User: What surface of the target does the binder cover?

Model: A mostly helical, glutamate-rich face and an adjoining loop on a YkoF-type putative thiamin/hydroxymethyl pyrimidine-binding protein from Clostridiaceae. The binder is a nanobody. All structures and outcomes here are computed, not measured.

User: These are the sequences, numbered sequentially rather than by an antibody scheme.

Target: MHPVPKAPLTSCEITYFPIDAKNYLEDIDKVLEIIKSYPVTVEIGILSTTIQGSSKEIFGLLQEIYHTMDEENCNFTISVMLSNICGCDP

Starting binder, our first incumbent: DVQLVESGGGVVQPGGSLRLSCVASGYTDDIYRMGWYRQAPGKEREKVAHIRSRGLIDYADSAKGRFTISRDESKNTVYLQMNSLRPEDTAAYYCRAAKYWEDEPYWGQGTLVTVSS

Folding the sequences together gives this model.
């Protein structure tokens, strides 16, 4: 058996921090709506949101979040951790 | 590259309707959002409506209830149906497309809409 990498799922842990927002929950809701529109698995946690999917979809949704909130003149910080899912072959 | 070609502008009386079209061609696979902006004389360009490739539609407050954005998925064409037009809708209307992996959006040449009696 040759060692061929398979099924590259990317894991992303994201936290969106609105800065000086009058209604930070509205900003967070917009970000979640964008995430939910992508063909990715989403788990909303207490401290962060975990996303799994293809790297193309994850990088695309990250770009769309940044661009959308920037165009709405929102100030924010986004924390992102990216990881590949096990590189092992069965 | 993406090319955007707008059509449908013109002169119309108050209360009238116009339908703008924007056809995207070229390397369109990574477009994630298309829509319309407008710029009236002496004003900054402002959003009118966007449609995301993933279905969500966003309207500026000035457009809600009067304008409808739609898409022909088979041809990468986006439409703006403008009803109950008012003189303050007079502007150059621009098609805009945002593409993954590129910082700058694509713009059409603009189509002029004039609402006057």

Binder Asp30 in CDR1 has no stable contact, and Leu56 in CDR2 grazes target Glu33. Does Asp30Ile + Leu56Tyr reduce affinity?

Model: Yes, predicted affinity drops sharply, and the mutant has no reliable pose. Such sparse original contacts don't explain why.

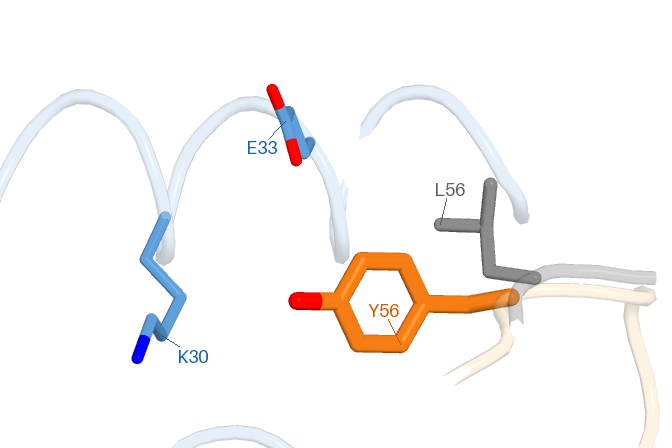
Leu56Tyr near target Lys30 and Glu33, with the old side chain gray, the new one orange and target residues blue. In every panel, a dashed line is a polar contact in that particular model; the text goes by what most predictions agree on, which may be fewer bonds.

User: In CDR2, Arg52 hydrogen-bonds to target Ser37 and salt-bridges Glu64; Arg54 lies against Ser37 and Tyr38 and salt-bridges Glu57. True or false: Arg52Tyr + Arg54Trp binds less well.

Model: True, much less well in the prediction, with no dependable placement. Trading both charges for bulky rings may suit this acidic face poorly.

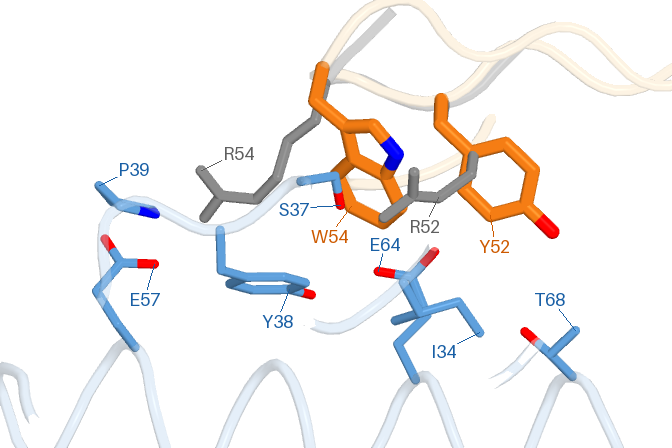
Arg52Tyr + Arg54Trp laid onto the earlier pose, near target Ser37, Tyr38, Glu57 and Glu64.

User: Binder Tyr32 rests on target Glu64 and hydrogen-bonds to His67. Tyr100 in CDR3 hydrogen-bonds to target Tyr38 and packs there and at Gly60. How does Tyr32Thr + Tyr100Phe rank?

Model: The incumbent is predicted far stronger, and the mutant's pose is uncertain. Threonine's shorter reach or phenylalanine's missing hydroxyl could be responsible.

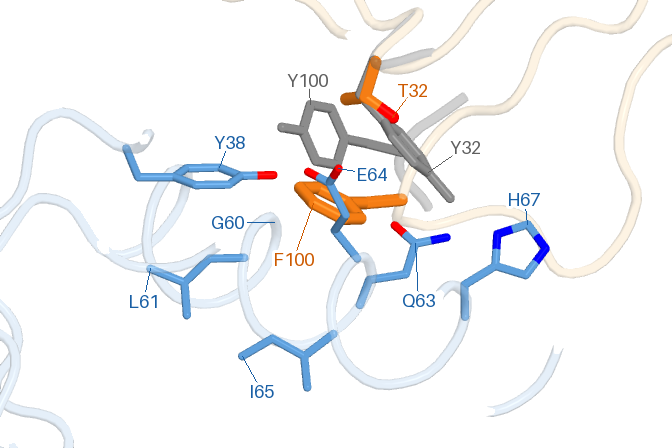
Tyr32Thr + Tyr100Phe laid onto the earlier pose, near target Tyr38, Gly60, Glu64 and His67.

User: Arg54Asn + Trp101Gln changes the partner of target Glu57 and a CDR3 residue that covers Phe59 and bonds to Gln63 through the backbone. Does it strengthen binding?

Model: No, modelled binding is far weaker, with no clear pose. Losing charge and aromatic packing together may be too costly.

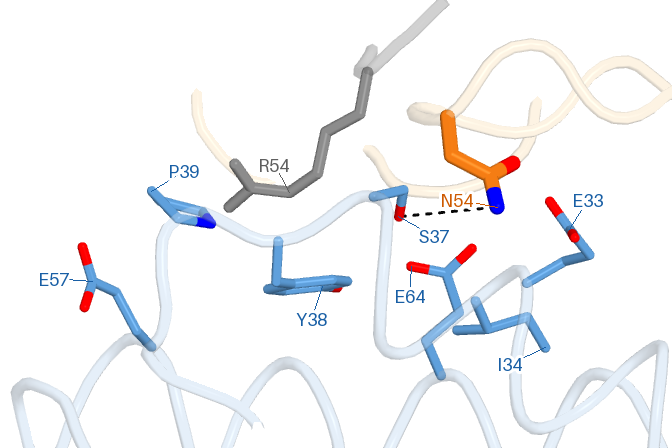
Arg54Asn near target Ser37, Tyr38 and Glu57.

User: Any benefit from Tyr32Asn + Lys99His? Tyr32 meets target Glu64 and His67, while Lys99 only brushes Gln63.

Model: None; it is a large predicted liability and docks unreliably. Asparagine may be too short to replace the ring's contacts.

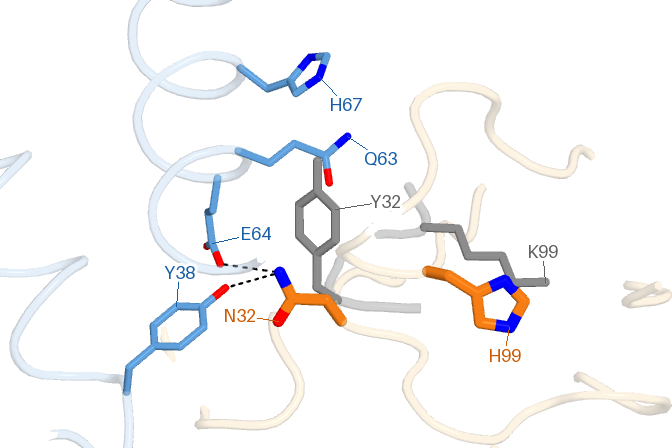
Tyr32Asn + Lys99His near target Gln63, Glu64 and His67.

User: Does Tyr32Arg + Arg52Asn reduce affinity? Both old residues touch target Glu64.

Model: No, predicted affinity increases, making this the incumbent. Arg32 salt-bridges target Glu64 and Glu71 and leans on His67, while Asn52 makes only glancing contact. Binder Arg33 also reaches target Glu72. The relocated charge may fit the glutamates better, though neither edit is isolated.

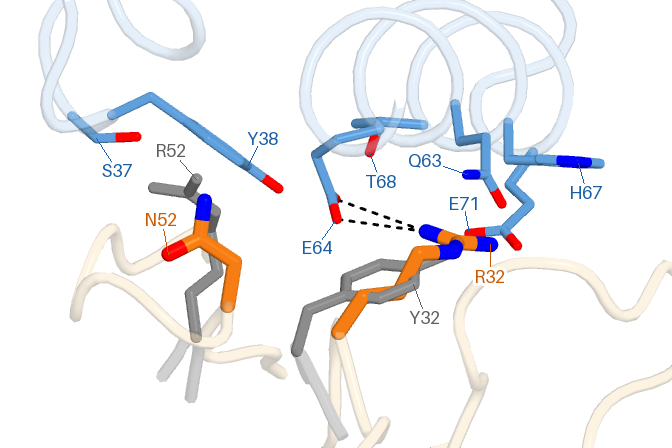
Tyr32Arg + Arg52Asn near target Ser37, Glu64, His67 and Glu71.

User: Binder Arg33 now pairs with target Glu64, Glu71 and Glu72, and Trp101 covers Phe59 and Gln63. True or false: Arg33His + Trp101Phe binds less well.

Model: True, by a wide predicted margin, and no pose is convincing. Shorter, mostly neutral histidine probably cannot keep those salt bridges.

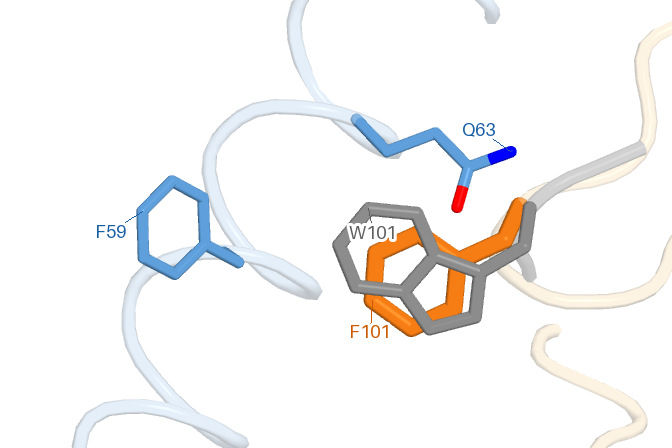
Trp101Phe beside target Phe59 and Gln63.

User: Rank Arg33Lys + Tyr100Met, which changes that same arginine and the hydrogen-bond partner of target Tyr38.

Model: The incumbent is predicted stronger, and the mutant cannot be placed reliably. Lysine keeps the charge but lacks arginine's broad bonding group, and methionine has no hydroxyl; either could matter.

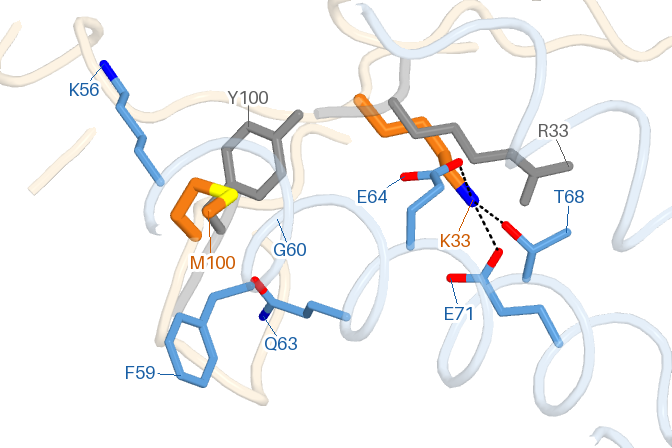
Arg33Lys + Tyr100Met near target Gly60, Gln63, Glu64 and Glu71.

User: Arg32 bridges target Glu64 and Glu71, and Asn52 skims Ser37, Tyr38 and Glu64. Does Arg32Tyr + Asn52His strengthen binding?

Model: No, computed binding weakens. Tyr32 regains its bond to target His67 and His52 bonds to Glu64, but these apparently don't repay the lost salt bridges, including binder Arg33's to Glu72.

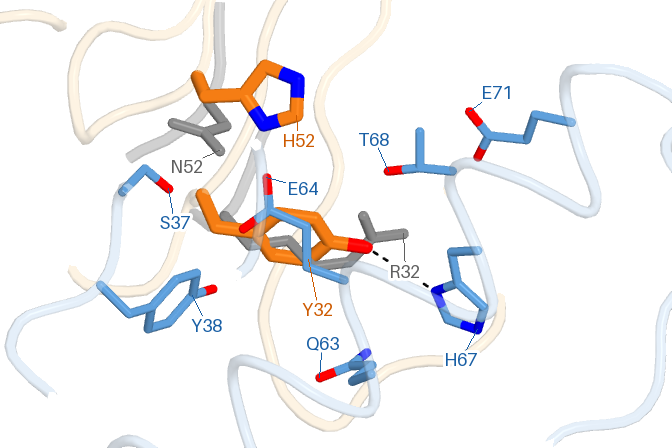
Arg32Tyr + Asn52His near target Glu64, His67 and Glu71.

User: Any benefit from Arg33Lys + Leu56Ala? Arg33 holds the target's glutamate cluster, and Leu56 now sits against Glu33 and Ile34.

Model: None; the predicted loss is large and the pose unresolved. Lysine again accompanies a decline, but alanine also removes hydrophobic bulk.

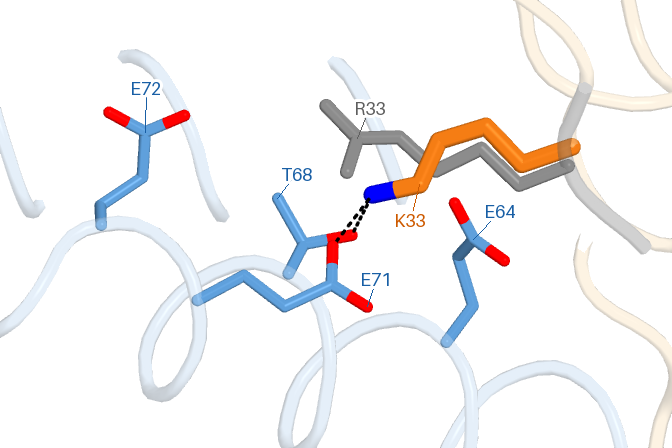
Arg33Lys near target Glu64, Thr68, Glu71 and Glu72.

User: Does Leu56Tyr + Tyr100Asn reduce affinity? The old residues meet target Glu33 and Ile34, and Tyr38, Gly60 and Gln63, respectively.

Model: Yes, modelled affinity falls steeply, without a trustworthy pose. Tyrosine may crowd position 56, or asparagine may fall short of target Tyr38.

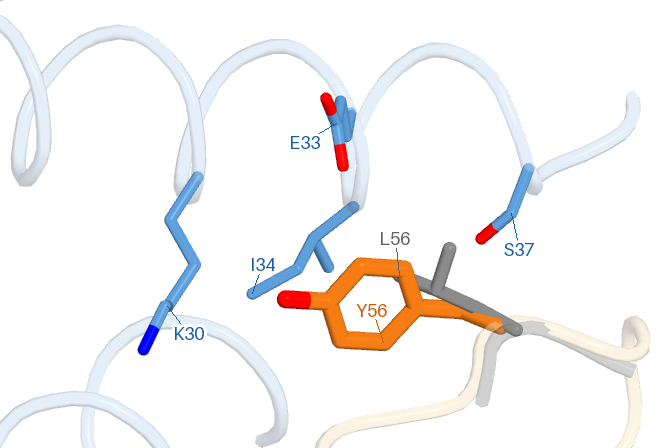
Leu56Tyr near target Lys30, Glu33, Ile34 and Ser37.

User: Arg32 pairs with target Glu64 and Glu71; Arg54 pairs with Glu57 and lies along Ser37 to Pro39. True or false: Arg32Gln + Arg54Gln binds less well.

Model: False; it is predicted to bind better and becomes the incumbent. Gln32 hydrogen-bonds to target Gln63 and rests on Glu64, Gln54 stays against Ser37 and Tyr38, and binder Asn52 gains a bond to Glu64. Neutral polar fit can apparently outweigh salt bridges here.

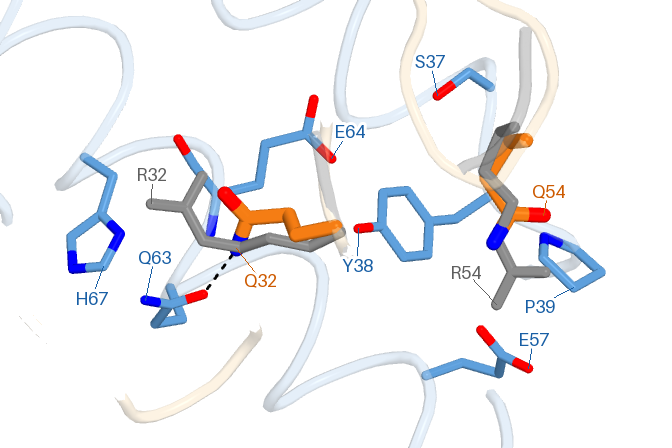
Arg32Gln + Arg54Gln near target Ser37, Tyr38, Gln63 and Glu64.

User: Gln32 bonds to target Gln63, and Asn52 to Ser37 and Glu64. Where does Gln32Tyr + Asn52Arg rank?

Model: Far below the incumbent in the prediction, with no settled pose. Both residues docked in the starting design, so their fit may depend on position 54, the only remaining difference.

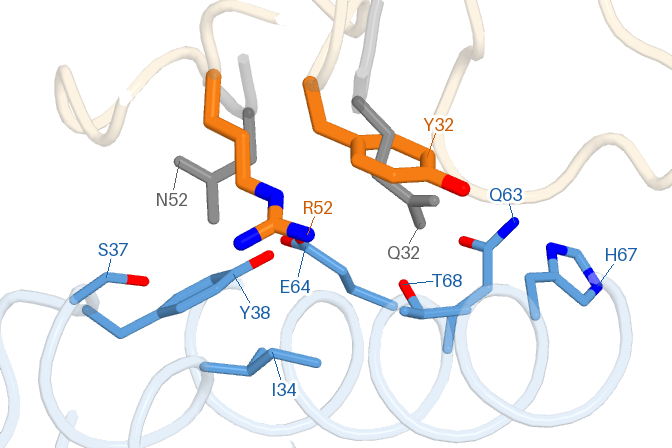
Gln32Tyr + Asn52Arg near target Ser37, Gln63 and Glu64.

User: Asp58 in CDR2 pairs with target Lys30 but sits near like-charged Glu72, and Tyr100 bonds to target Tyr38. Does Asp58Ser + Tyr100His strengthen binding?

Model: No, it is predicted weaker. Ser58 makes no lasting contact, and His100 keeps target Gly60 but bonds to Gln63 instead of Tyr38. Relieving the repulsion seemingly doesn't cover the losses.

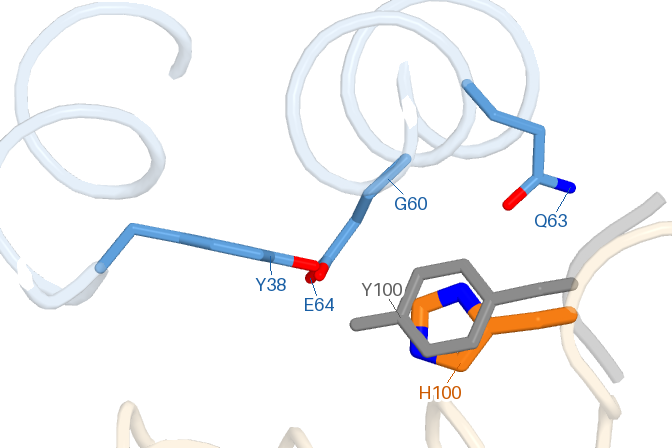
Tyr100His near target Tyr38, Gly60 and Gln63.

User: Any benefit from Gln32Tyr + Ala98Arg? Gln32 touches target Gln63 and Glu64, while Ala98 in CDR3 has no steady partner.

Model: Yes, a predicted benefit, and this becomes the incumbent. Tyr32 rests on target Glu64, while Arg98 lies along His67 and Glu71, hydrogen-bonding to the first and salt-bridging the second. Its reach plausibly puts an idle position to work, though the edits come together.

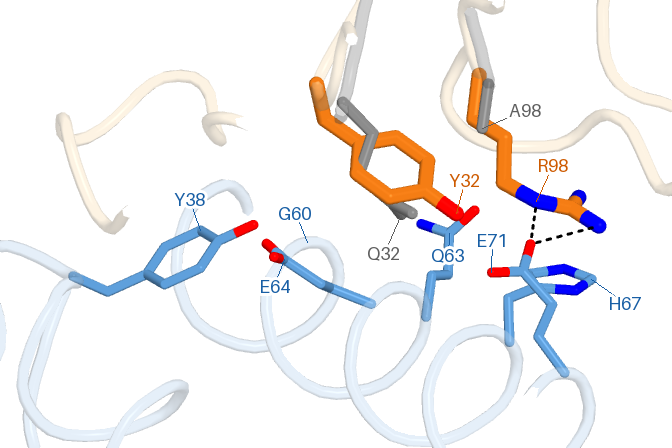
Gln32Tyr + Ala98Arg near target Gln63, Glu64, His67 and Glu71.

User: Arg33 now bonds to target Thr68 and Glu71, and Trp101 still covers Phe59 and Gln63. Does Arg33Ala + Trp101Gly reduce affinity?

Model: Yes, predicted affinity decreases. Ala33 loses contact, and Gly101 keeps only the backbone bond to target Gln63, so both side chains probably contribute. The contacts don't explain why this docks when milder changes did not.

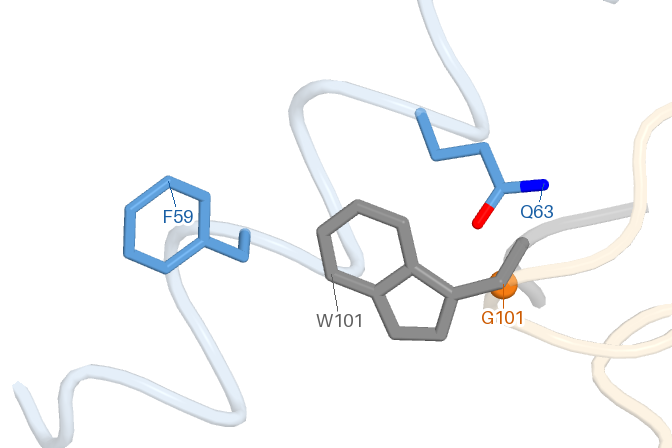
Trp101Gly beside target Phe59 and Gln63.

User: True or false: Arg98Pro + Trp101Tyr, replacing the partners of target His67, Glu71 and Phe59, binds less well.

Model: True, far less well as modelled. Pro98 has no stable contact and may distort CDR3. Tyr101 retains the backbone bond but not the packing on target Phe59 and Gln63.

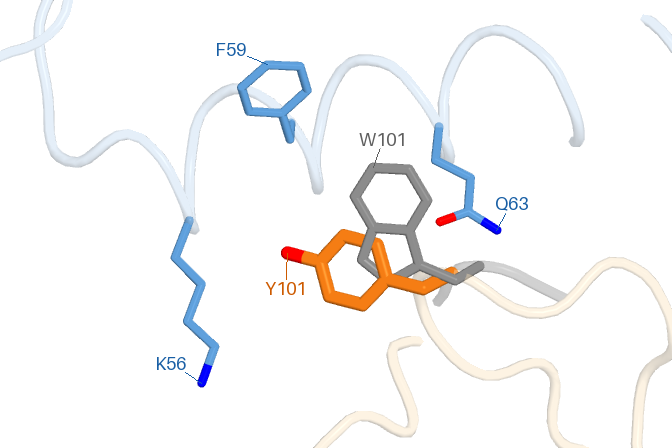
Trp101Tyr near target Lys56, Phe59 and Gln63.

User: Tyr100 bonds to target Tyr38, and Asp103 in CDR3 grazes His67. Rank Tyr100Phe + Asp103Tyr.

Model: The incumbent is predicted stronger. Phe100 keeps target Gly60 but loses Tyr38, Tyr103 only skims His67, and binder Arg98 loses its bond to His67. The missing hydroxyl is a likely contributor.

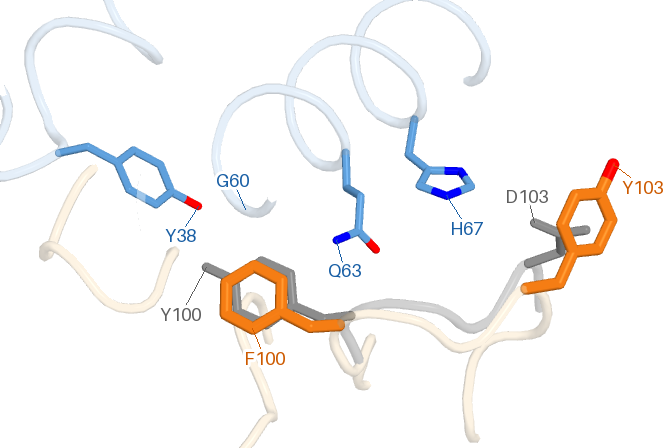
Tyr100Phe + Asp103Tyr near target Tyr38, Gly60 and His67.

User: Arg98 holds target His67 and Glu71, with Asp103 at the edge of His67. Does Arg98Gln + Asp103Thr strengthen binding?

Model: No, computed binding weakens. Gln98 only brushes target Glu71 and Thr103 has no steady contact, suggesting that position 98 benefits from arginine's length and charge.

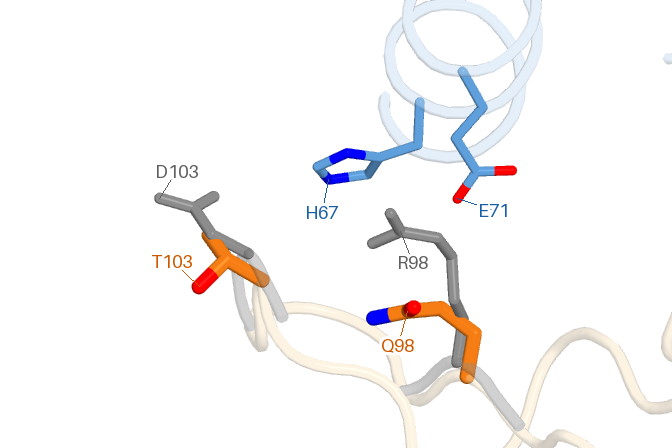
Arg98Gln + Asp103Thr near target His67 and Glu71.

User: Which design is best overall?

Model: The incumbent, carrying Arg52Asn + Arg54Gln + Ala98Arg, with position 32 back to tyrosine. It is predicted to bind far better than the start, with moderate confidence in its interface.

Final binder: DVQLVESGGGVVQPGGSLRLSCVASGYTDDIYRMGWYRQAPGKEREKVAHINSQGLIDYADSAKGRFTISRDESKNTVYLQMNSLRPEDTAAYYCRARKYWEDEPYWGQGTLVTVSS

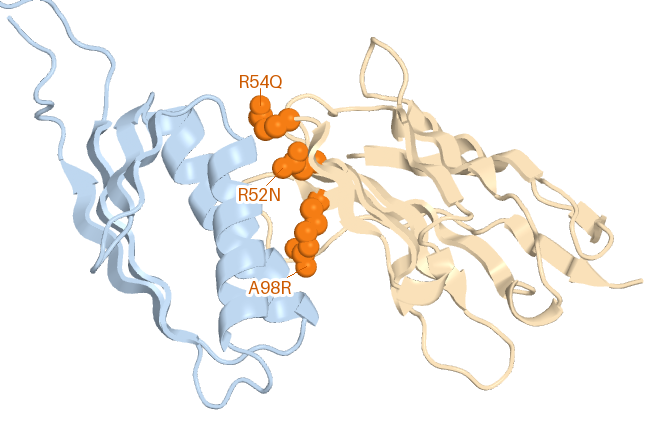
The final complex, target pale blue and binder pale orange, with side chains that differ from the start as orange spheres.

User: What does this target want from a binder?

Model: The predictions favor binder arginines at 33, 96 and 98 around target Glu71, and neutral amides at 52 and 54 facing Ser37, Tyr38 and Glu64. They favor binder Tyr100 for its bond to target Tyr38, Trp101 for covering Phe59 and Gln63, and leucine at 56 against Ile34. Position 32 accepts tyrosine, arginine or glutamine, depending on its neighbors.

They disfavor replacing Arg33, Arg98, Tyr100 or Trp101, short side chains at 32, and bulky aromatics in CDR2, although every mutant pairs its edits, so individual blame is inferred. Even on this acidic face, where a positive charge sits appears to matter more than how many the binder carries.